# Tuning a minibinder against a DUF2190 protein

The starting design is a helical minibinder of 88 residues, modelled against a DUF2190 domain-containing protein from Hyphomicrobiales. The target sequence may represent only one domain of that protein. Every structure and every effect on binding described here comes from computation rather than experiment.

Target: MSYALNRDIRSFEAASAIGGYLIVAASGTAGAIAAAVAKKGFGVAERVGSEAGQMCDVTVAGMTEVIAGGDLDFDDPVTADDSGRAVKAVAVAGETVRIVGFIRAEGTTGDILPIQVAPSLLVTPA

Starting design: MSKEFEEAMEIIEGFSRAEILDFILYMLANSPIFAEFFLSQWDEIVQMSPEELAELMREAAEKEGMELFAELFEEFLEFREEQKAKNQ

In silico complex, binder last:
Amino acid sequence: MSYALNRDIRSFEAASAIGGYLIVAASGTAGAIAAAVAKKGFGVAERVGSEAGQMCDVTVAGMTEVIAGGDLDFDDPVTADDSGRAVKAVAVAGETVRIVGFIRAEGTTGDILPIQVAPSLLVTPA
Amino acid sequence: MSKEFEEAMEIIEGFSRAEILDFILYMLANSPIFAEFFLSQWDEIVQMSPEELAELMREAAEKEGMELFAELFEEFLEFREEQKAKNQ
């Protein structure tokens, strides 16, 4: 019997070394992932991360922890900065921004914070 | 329209397994609809041949939207070229 779990973890090959707690995205090569850059994340690497060429465990739905890349408040929608850290997602009028989830505690750069991973789109009407 | 989709599929049918996976991974972050479609069967996807993956791509597009699929594919090709330039 299967029942709903709070956490869905899938494994993906890493194109480059991925530090733990970083947001990950398509690398664009080798069918592999990398630490996300600039608004492109779909999940969060587990604490151990991965070396290049190895499989990386990634939370794609549910609760995990992520490294903050800036000031965050409870329930902020988050996306990746240029290093794969979580920053508040901001969509200007008419913009669609990809988010990896919602942060579940206050924090600032370098803090490891709880995140509800729920990849989606943040749309701000013009 | 459906011509853009068929053009995309012609290219995808020539892709290696790794190239098809690159597009799927791109879609995981860029389309919740396609992300749900692919993640729900990820355990099967990791074992598929390139031919099986190409068929799955057609199934995904037919189910979720051929025009959206084609638009995402063109965005993916631009993304891939950008990543190649950064790796130079």
């Amino acid at each position: 019997m299967s029942y709903a779990l709070n956490r869905d973890i899938r494994s993906f090959e890493a194109a480059s070394a991925i530090g733990g707690y970083l947001i990950v995205a398509a690398s664009g090569t080798a069918g592999a992932i990398a630490a996300a850059v600039a608004k492109k994340g779909f999940g969060v690497a587990e604490r151990v991360g991965s070396e290049a060429g190895q499989m990386c465990d990634v939370t794609v739905a549910g609760m995990t922890e992520v490294i903050a890349g800036g000031d965050l408040d409870f329930d902020d929608p988050v996306t990746a900065d240029d290093s794969g850290r979580a920053v508040k997602a901001v969509a200007v009028a008419g913009e669609t921004v990809r988010i990896v989830g919602f942060i579940r505690a206050e924090g600032t750069t370098g803090d490891i914070l709880p995140i509800q991973v729920a990849p989606s789109l943040l749309v701000t009407p013009a | 329209m459906s011509k853009e989709f068929e053009e995309a599929m012609e290219i995808i049918e020539g892709f290696s397994r790794a190239e098809i996976l690159d597009f799927i991974l791109y879609m995981l972050a860029n389309s919740p609809i396609f992300a749900e479609f692919f993640l729900s069967q990820w355990d099967e996807i990791v074992q598929m041949s390139p031919e099986e993956l190409a068929e799955l791509m057609r199934e995904a597009a037919e189910k979720e939207g051929m025009e959206l699929f084609a638009e995402l594919f063109e965005e993916f090709l631009e993304f891939r070229e950008e990543q190649k330039a950064k790796n130079q």

Helix 2 of the binder supplies most of the interface. Its Ala18, Leu21 and Asp22 meet the target loop running from Ser27 to Ala32, where the aspartate hydrogen-bonds to the backbone. Farther along the helix, Leu25 and Leu28 cover a hydrophobic patch formed by the target's strand residues Phe12 and Phe42, while binder Ala29 and Asn30 lie against target Lys40 and Arg98, respectively.

From helix 3, Pro32 touches target Ser120 and Leu121, Leu39 touches target Val60, and Trp42 rests on target Arg10 and Phe12. Helix 5 lays Phe79 over target Ala26, Ser27 and Gly28.

Each design below makes one edit to the best design so far, called the incumbent, and is compared with it. All edits are to the binder.

## 1. Leu28→Tyr

In terms of predicted binding, Leu28→Tyr is a large step backward from the starting design. The leucine, on helix 2, sits against target Phe12 and Phe42. With tyrosine the binder cannot be placed reliably, so there are no new contacts to read. A rigid ring with a polar tip may simply not fit this hydrophobic patch. The starting design remains the incumbent.

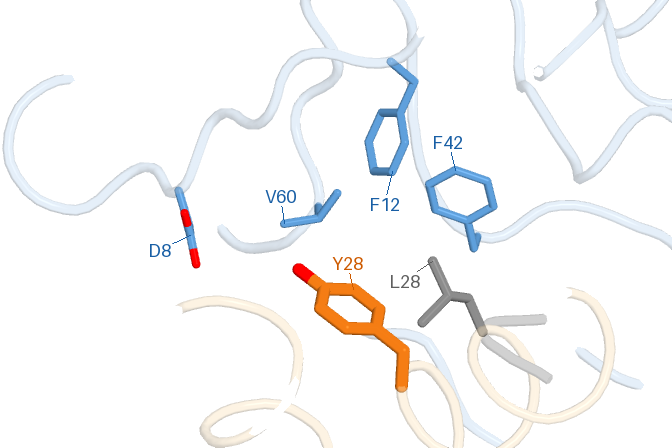
Leu28→Tyr, with the old side chain in gray, the new one in orange, and target Asp8, Phe12, Phe42 and Val60 in blue. Each close-up shows one of several predicted models, with close polar atoms joined by dashes; the discussion ignores those that don't recur across predictions.

## 2. Ala29→Ser

The predicted effect of Ala29→Ser on affinity is beneficial. Alanine at this helix 2 position touches target Lys40 and Phe42. Serine instead lies against target Ala25, hydrogen-bonds to the backbone of Ala26, and makes a backbone-to-backbone hydrogen bond with Gly41. The small hydroxyl probably helps by satisfying a polar backbone group while adding little bulk.

The neighbours adjust too. Binder Leu28 loses target Phe12 but gains a backbone hydrogen bond to target Arg98, and binder Asn30 shifts from that arginine to target Lys40. This design becomes the incumbent.

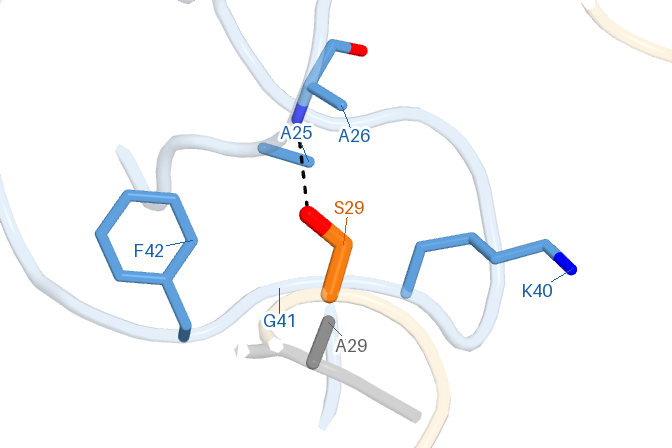
Ala29→Ser beside target Ala25, Ala26, Lys40, Gly41 and Phe42.

## 3. Leu28→Met

Modelled against the target, the Leu28→Met variant shows a gain in affinity. Of the two target phenylalanines, the incumbent's leucine reaches only Phe42. Methionine touches both Phe12 and Phe42 and keeps the backbone hydrogen bond to target Arg98. Its longer, unbranched side chain plausibly bends to fit the aromatic surface in a way that tyrosine cannot. Met28 is carried forward with Ser29.

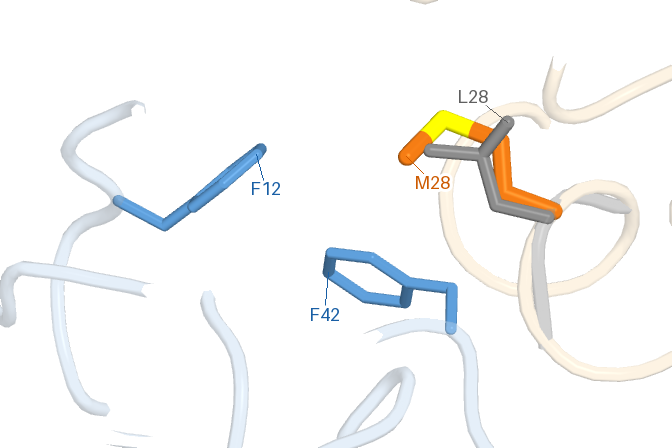
Leu28→Met with target Phe12 and Phe42.

## 4. Ala18→Ser

For predicted binding, Ala18→Ser is neither a gain nor a loss relative to the incumbent. Either residue, sitting early in helix 2, touches Ala30 in the target loop. The added hydroxyl finds no hydrogen-bond partner on the target, which may be why the same substitution matters at position 29 and not here. Ala18 stays.

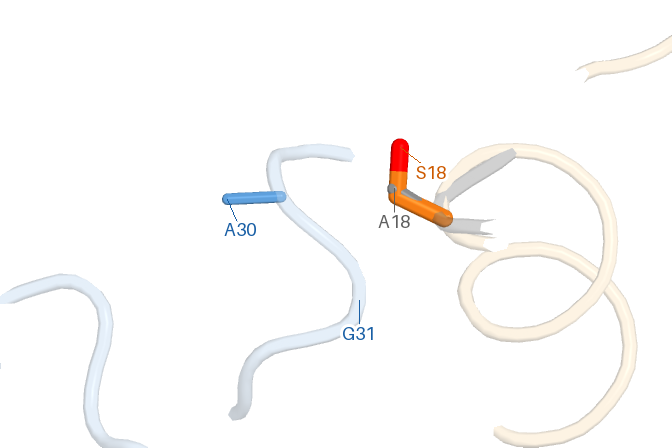
Ala18→Ser near target Ala30 and Gly31.

## 5. Phe79→Tyr

The computed effect of Phe79→Tyr on affinity is detrimental. From helix 5, phenylalanine covers target Ala26, Ser27 and Gly28. Tyrosine keeps the latter two and adds a hydrogen bond to the Ser27 backbone, but loses Ala26. The new bond apparently does not repay the lost packing and the cost of taking a hydroxyl out of water. The incumbent keeps Phe79.

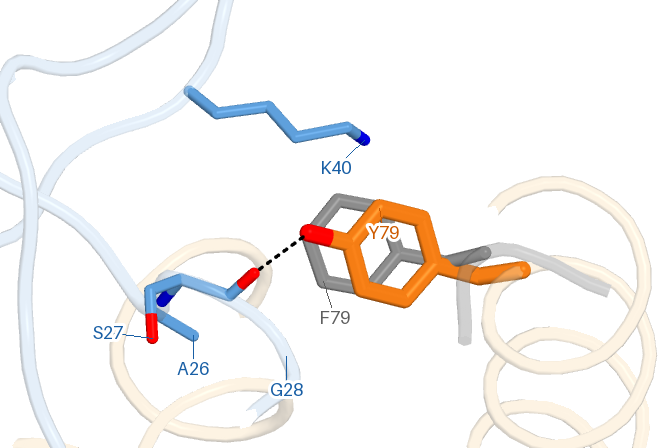
Phe79→Tyr with target Ala26, Ser27, Gly28 and Lys40.

## 6. Leu39→Phe

The Leu39→Phe variant is predicted to lose affinity for the target. Leucine, on helix 3, rests on target Val60. Phenylalanine retains that contact, reaches target Phe42, and shows a backbone hydrogen bond to target Arg10. These contacts do not explain the loss, and they warn against assuming that touching more of the target is always helpful. Leu39 is retained.

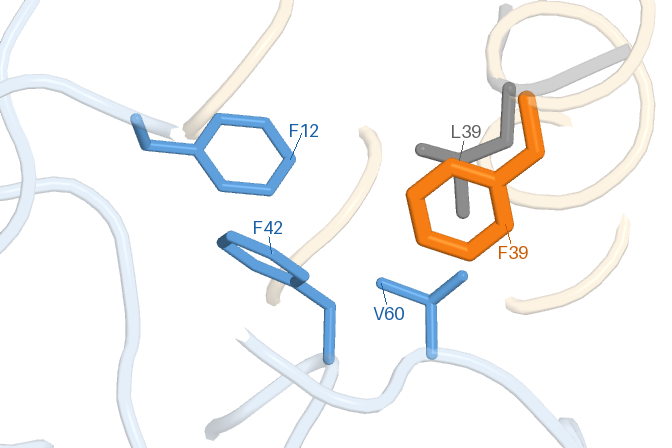
Leu39→Phe beside target Phe12, Phe42 and Val60.

## 7. Asn30→Val

In terms of modelled binding, Asn30→Val is an improvement over the incumbent. Both residues lie against target Lys40, but with valine present, binder Tyr26, one turn back along helix 2, also meets that lysine. Lysine has a long hydrocarbon stem beneath its charged tip, and a compact nonpolar neighbour may suit the stem better than an amide does. Val30 joins Met28 and Ser29 in the new incumbent.

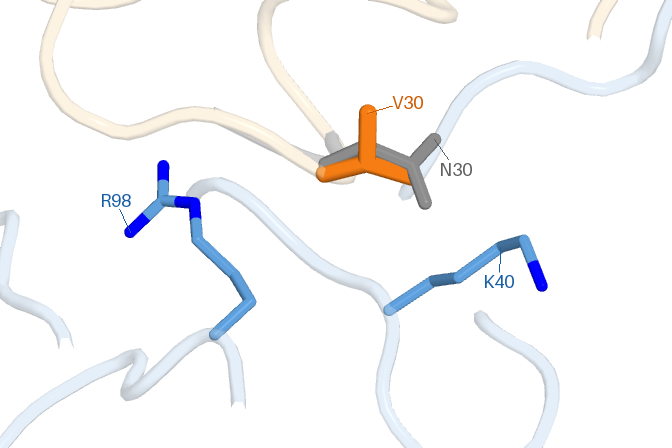
Asn30→Val with target Lys40 and Arg98.

## 8. Asp22→Thr

The expected effect of Asp22→Thr on affinity is unfavorable. The helix 2 aspartate nestles against target Gly28 and Thr29 and hydrogen-bonds to the backbone of Thr29, Ala30 and Gly31. Threonine preserves the packing but drops the bond to Thr29, although binder Ala18 gains a backbone-to-backbone bond with target Gly31. A carboxylate can accept hydrogen bonds from several backbone NH groups at once, and a lone hydroxyl is probably an incomplete substitute. Asp22 stays.

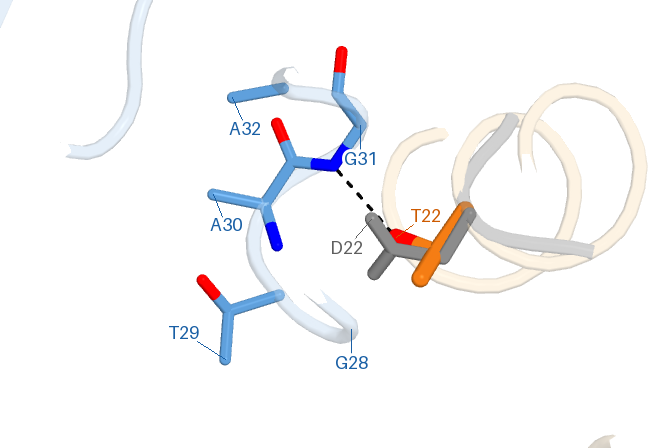
Asp22→Thr at the target loop from Gly28 to Ala32.

## 9. Val30→Trp

Set against the target, the Val30→Trp variant gives a computed loss in affinity. Tryptophan touches target Lys40 just as valine does, and binder Ser29 gains a backbone hydrogen bond to target Arg98. The contacts offer no clear cause, though the large ring finds no additional partner and may be harder to accommodate. The incumbent keeps Val30.

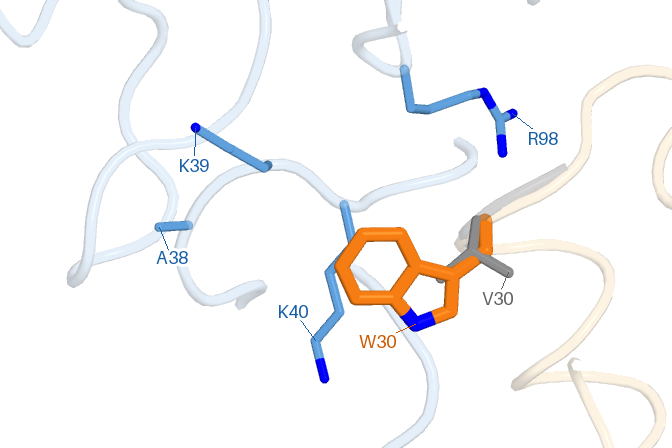
Val30→Trp near target Ala38, Lys39, Lys40 and Arg98.

## 10. Ser29→Val

In predicted binding, Ser29→Val falls far behind the incumbent. Valine touches target Ala25 and Lys40 and makes a backbone hydrogen bond to Arg98, but serine's bonds to target Ala26 and Gly41 are gone. The disturbance spreads: binder Tyr26 and Val30 leave target Lys40, and binder Pro32 leaves target Arg98, while binder Trp42 picks up target Arg10. Valine branches right next to the backbone, and that bulk probably pushes the helix out of its close fit. Ser29 is retained.

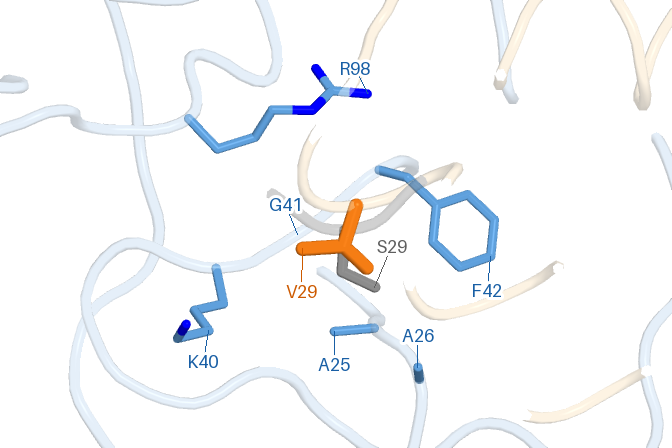
Ser29→Val among target Ala25, Ala26, Lys40, Gly41, Phe42 and Arg98.

## 11. Leu21→Lys

The predicted effect of Leu21→Lys on affinity is strongly detrimental. This helix 2 leucine only grazes target Gly31, yet the lysine variant has no dependable bound arrangement. So slight a contact does not account for so large an effect. Leucine may support the binder's own fold, or lysine may bring a charge into a sheltered space. Leu21 stays.

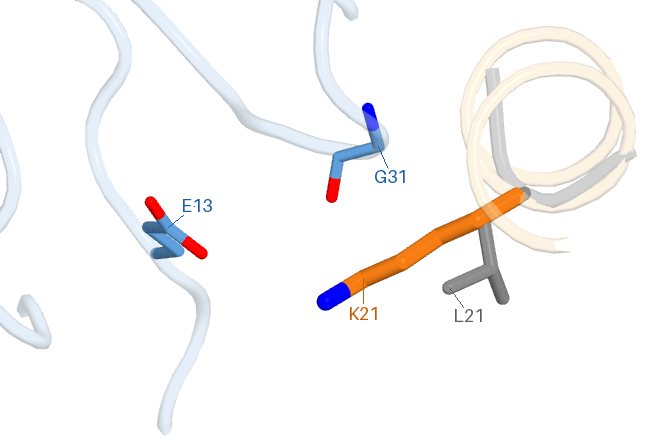
Leu21→Lys, with the variant laid onto the incumbent's pose, near target Glu13 and Gly31.

## 12. Ala18→Lys

Modelled against the target, the Ala18→Lys variant shows essentially no change in affinity. Lysine touches target Ala30, as alanine does, and forms no salt bridge with the target. Together with the serine result, this suggests an exposed position where extra side-chain atoms can extend into water. The edit is not carried forward.

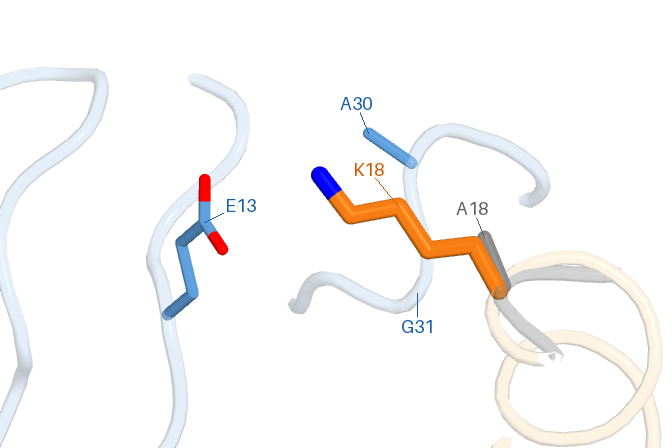
Ala18→Lys with target Glu13, Ala30 and Gly31.

## 13. Gln83→Glu

In terms of computed binding, Gln83→Glu is about level with the incumbent. Glutamine and glutamate alike only brush target Ser27 from helix 5. The edit adds a negative charge with little change of shape, and the position seems too peripheral for that charge to matter. Gln83 remains.

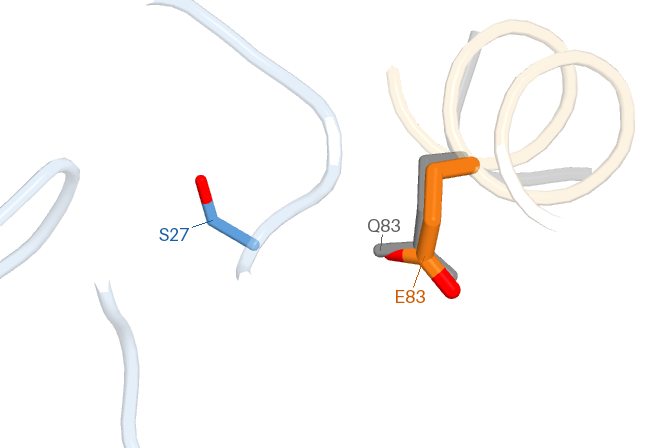
Gln83→Glu near target Ser27.

## 14. Phe79→Thr

The modelled effect of Phe79→Thr on affinity is harmful. Where phenylalanine spans target Ala26, Ser27 and Gly28, the short threonine makes no lasting contact. In addition, binder Asp22 loses its bond to the backbone of target Ala30, and binder Tyr26 parts from target Lys40. The ring therefore appears both to cover the loop and to steady helix 2 beside it. Phe79 is kept.

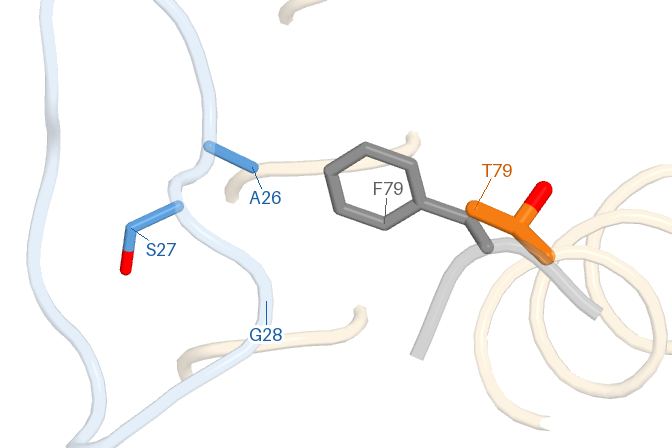
Phe79→Thr with target Ala26, Ser27 and Gly28.

## 15. Ser29→Met

The Ser29→Met variant brings a predicted loss in affinity. Methionine spreads over target Ala25, Ala26, Lys40 and Gly41 and preserves the backbone-to-backbone bond with Gly41, but the hydrogen bond to Ala26 disappears. Binder Tyr26 loses target Lys40, while binder Trp42 gains target Arg10. A flexible, unbranched chain seems easier to house here than valine, yet its wider packing does not appear to replace the hydroxyl. The incumbent is unchanged.

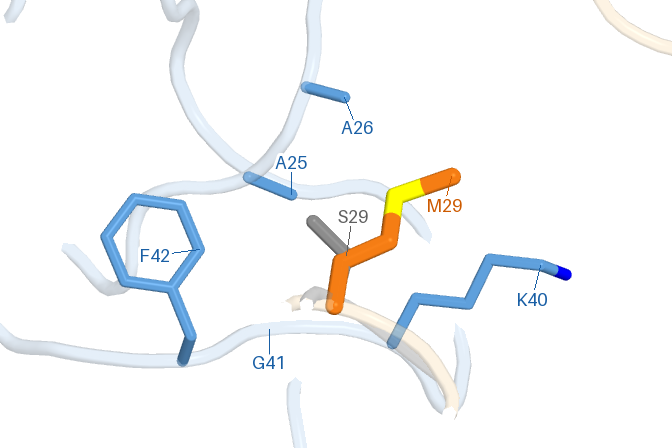
Ser29→Met beside target Ala25, Ala26, Lys40, Gly41 and Phe42.

## 16. Ser29→Ala

For predicted binding, Ser29→Ala, a return to the starting residue, is a step backward from the incumbent. Alanine touches target Ala25 and Gly41 and holds the backbone-to-backbone bond with Gly41, but lacks the bond to target Ala26. Because the edit removes only the hydroxyl, it is the cleanest evidence that this group still contributes once binder Met28 and Val30 are in place. Ser29 stays.

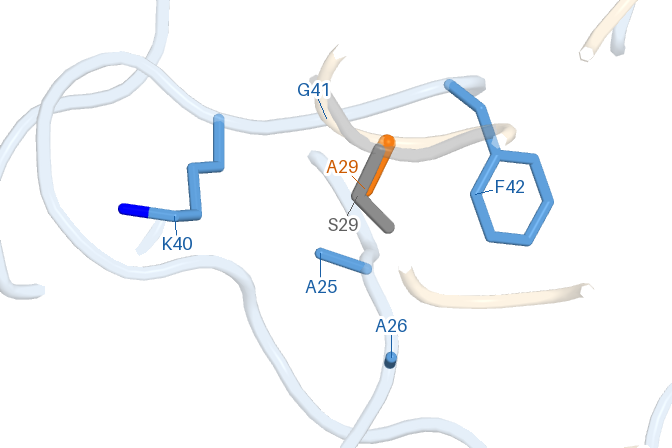
Ser29→Ala with target Ala25, Ala26, Lys40, Gly41 and Phe42.

## 17. Asp22→Tyr

The expected effect of Asp22→Tyr on affinity is severely detrimental. Aspartate fits closely against the backbone of target Thr29, Ala30 and Gly31, whereas the tyrosine variant yields no trustworthy model of the complex. The likely reason is that the edit removes the carboxylate and also puts a large ring where the loop leaves little room. Asp22 is retained.

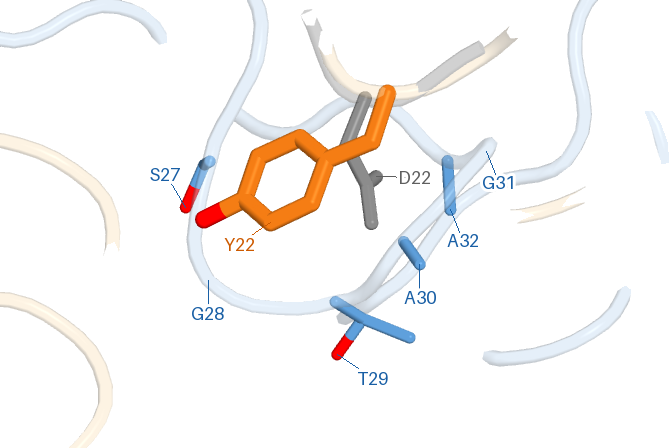
Asp22→Tyr at the target loop from Ser27 to Ala32.

## 18. Asp22→Asn

Against the target, the Asp22→Asn variant shows a computed loss in affinity. Asparagine still lies on target Gly28 and Thr29 and bonds to the backbone of Thr29 and Gly31, but it trades the bond to Ala30 for one to Gly28. The two side chains are nearly the same size, so the result suggests that the loop prefers a charged acceptor to a neutral amide. The incumbent stands.

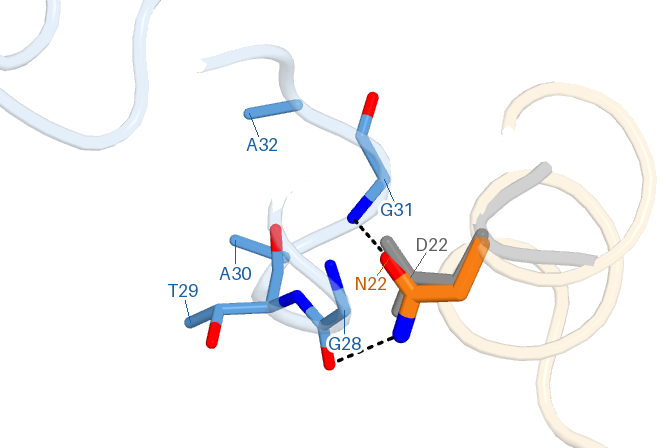
Asp22→Asn at the target loop from Gly28 to Ala32.

## What this target wants from a binder

The best design overall is design 7, which carries Leu28→Met, Ala29→Ser and Asn30→Val. It is predicted to bind far better than the starting design, and its interface is modelled with confidence.

Final design: MSKEFEEAMEIIEGFSRAEILDFILYMMSVSPIFAEFFLSQWDEIVQMSPEELAELMREAAEKEGMELFAELFEEFLEFREEQKAKNQ

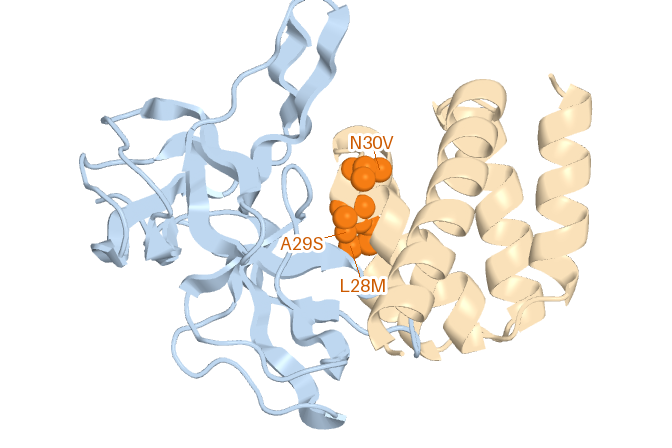
The whole final complex, with the target in pale blue, the binder in pale orange, and the side chains that differ from the start as orange spheres.

The predictions favor a helix that offers short polar side chains to the target's backbone and nonpolar ones to its aromatic patch. At binder position 22 they favor aspartate, bonded to the target loop from Thr29 to Gly31, over threonine, asparagine and especially tyrosine. At position 29 they favor serine, bonded to target Ala26, over alanine, methionine and especially the branched valine.

Among the nonpolar positions, the models prefer flexible methionine at 28 against target Phe12 and Phe42, compact valine at 30 beside target Lys40, leucine at 39 on target Val60, and phenylalanine at 79 over target Ala26 to Gly28. Binder Leu25, Tyr26, Pro32 and Trp42 complete the interface, although no edit tests them. Positions 18 and 83 tolerate the substitutions tried, with no predicted benefit.

The predictions argue against aromatic bulk at 28, 30 or 39, against shrinking the side chain or adding a hydroxyl at 79, and against lysine in place of Leu21, however little that leucine touches the target. What they favor are modest changes on helix 2 that match each side chain's size and polarity to the surface it faces.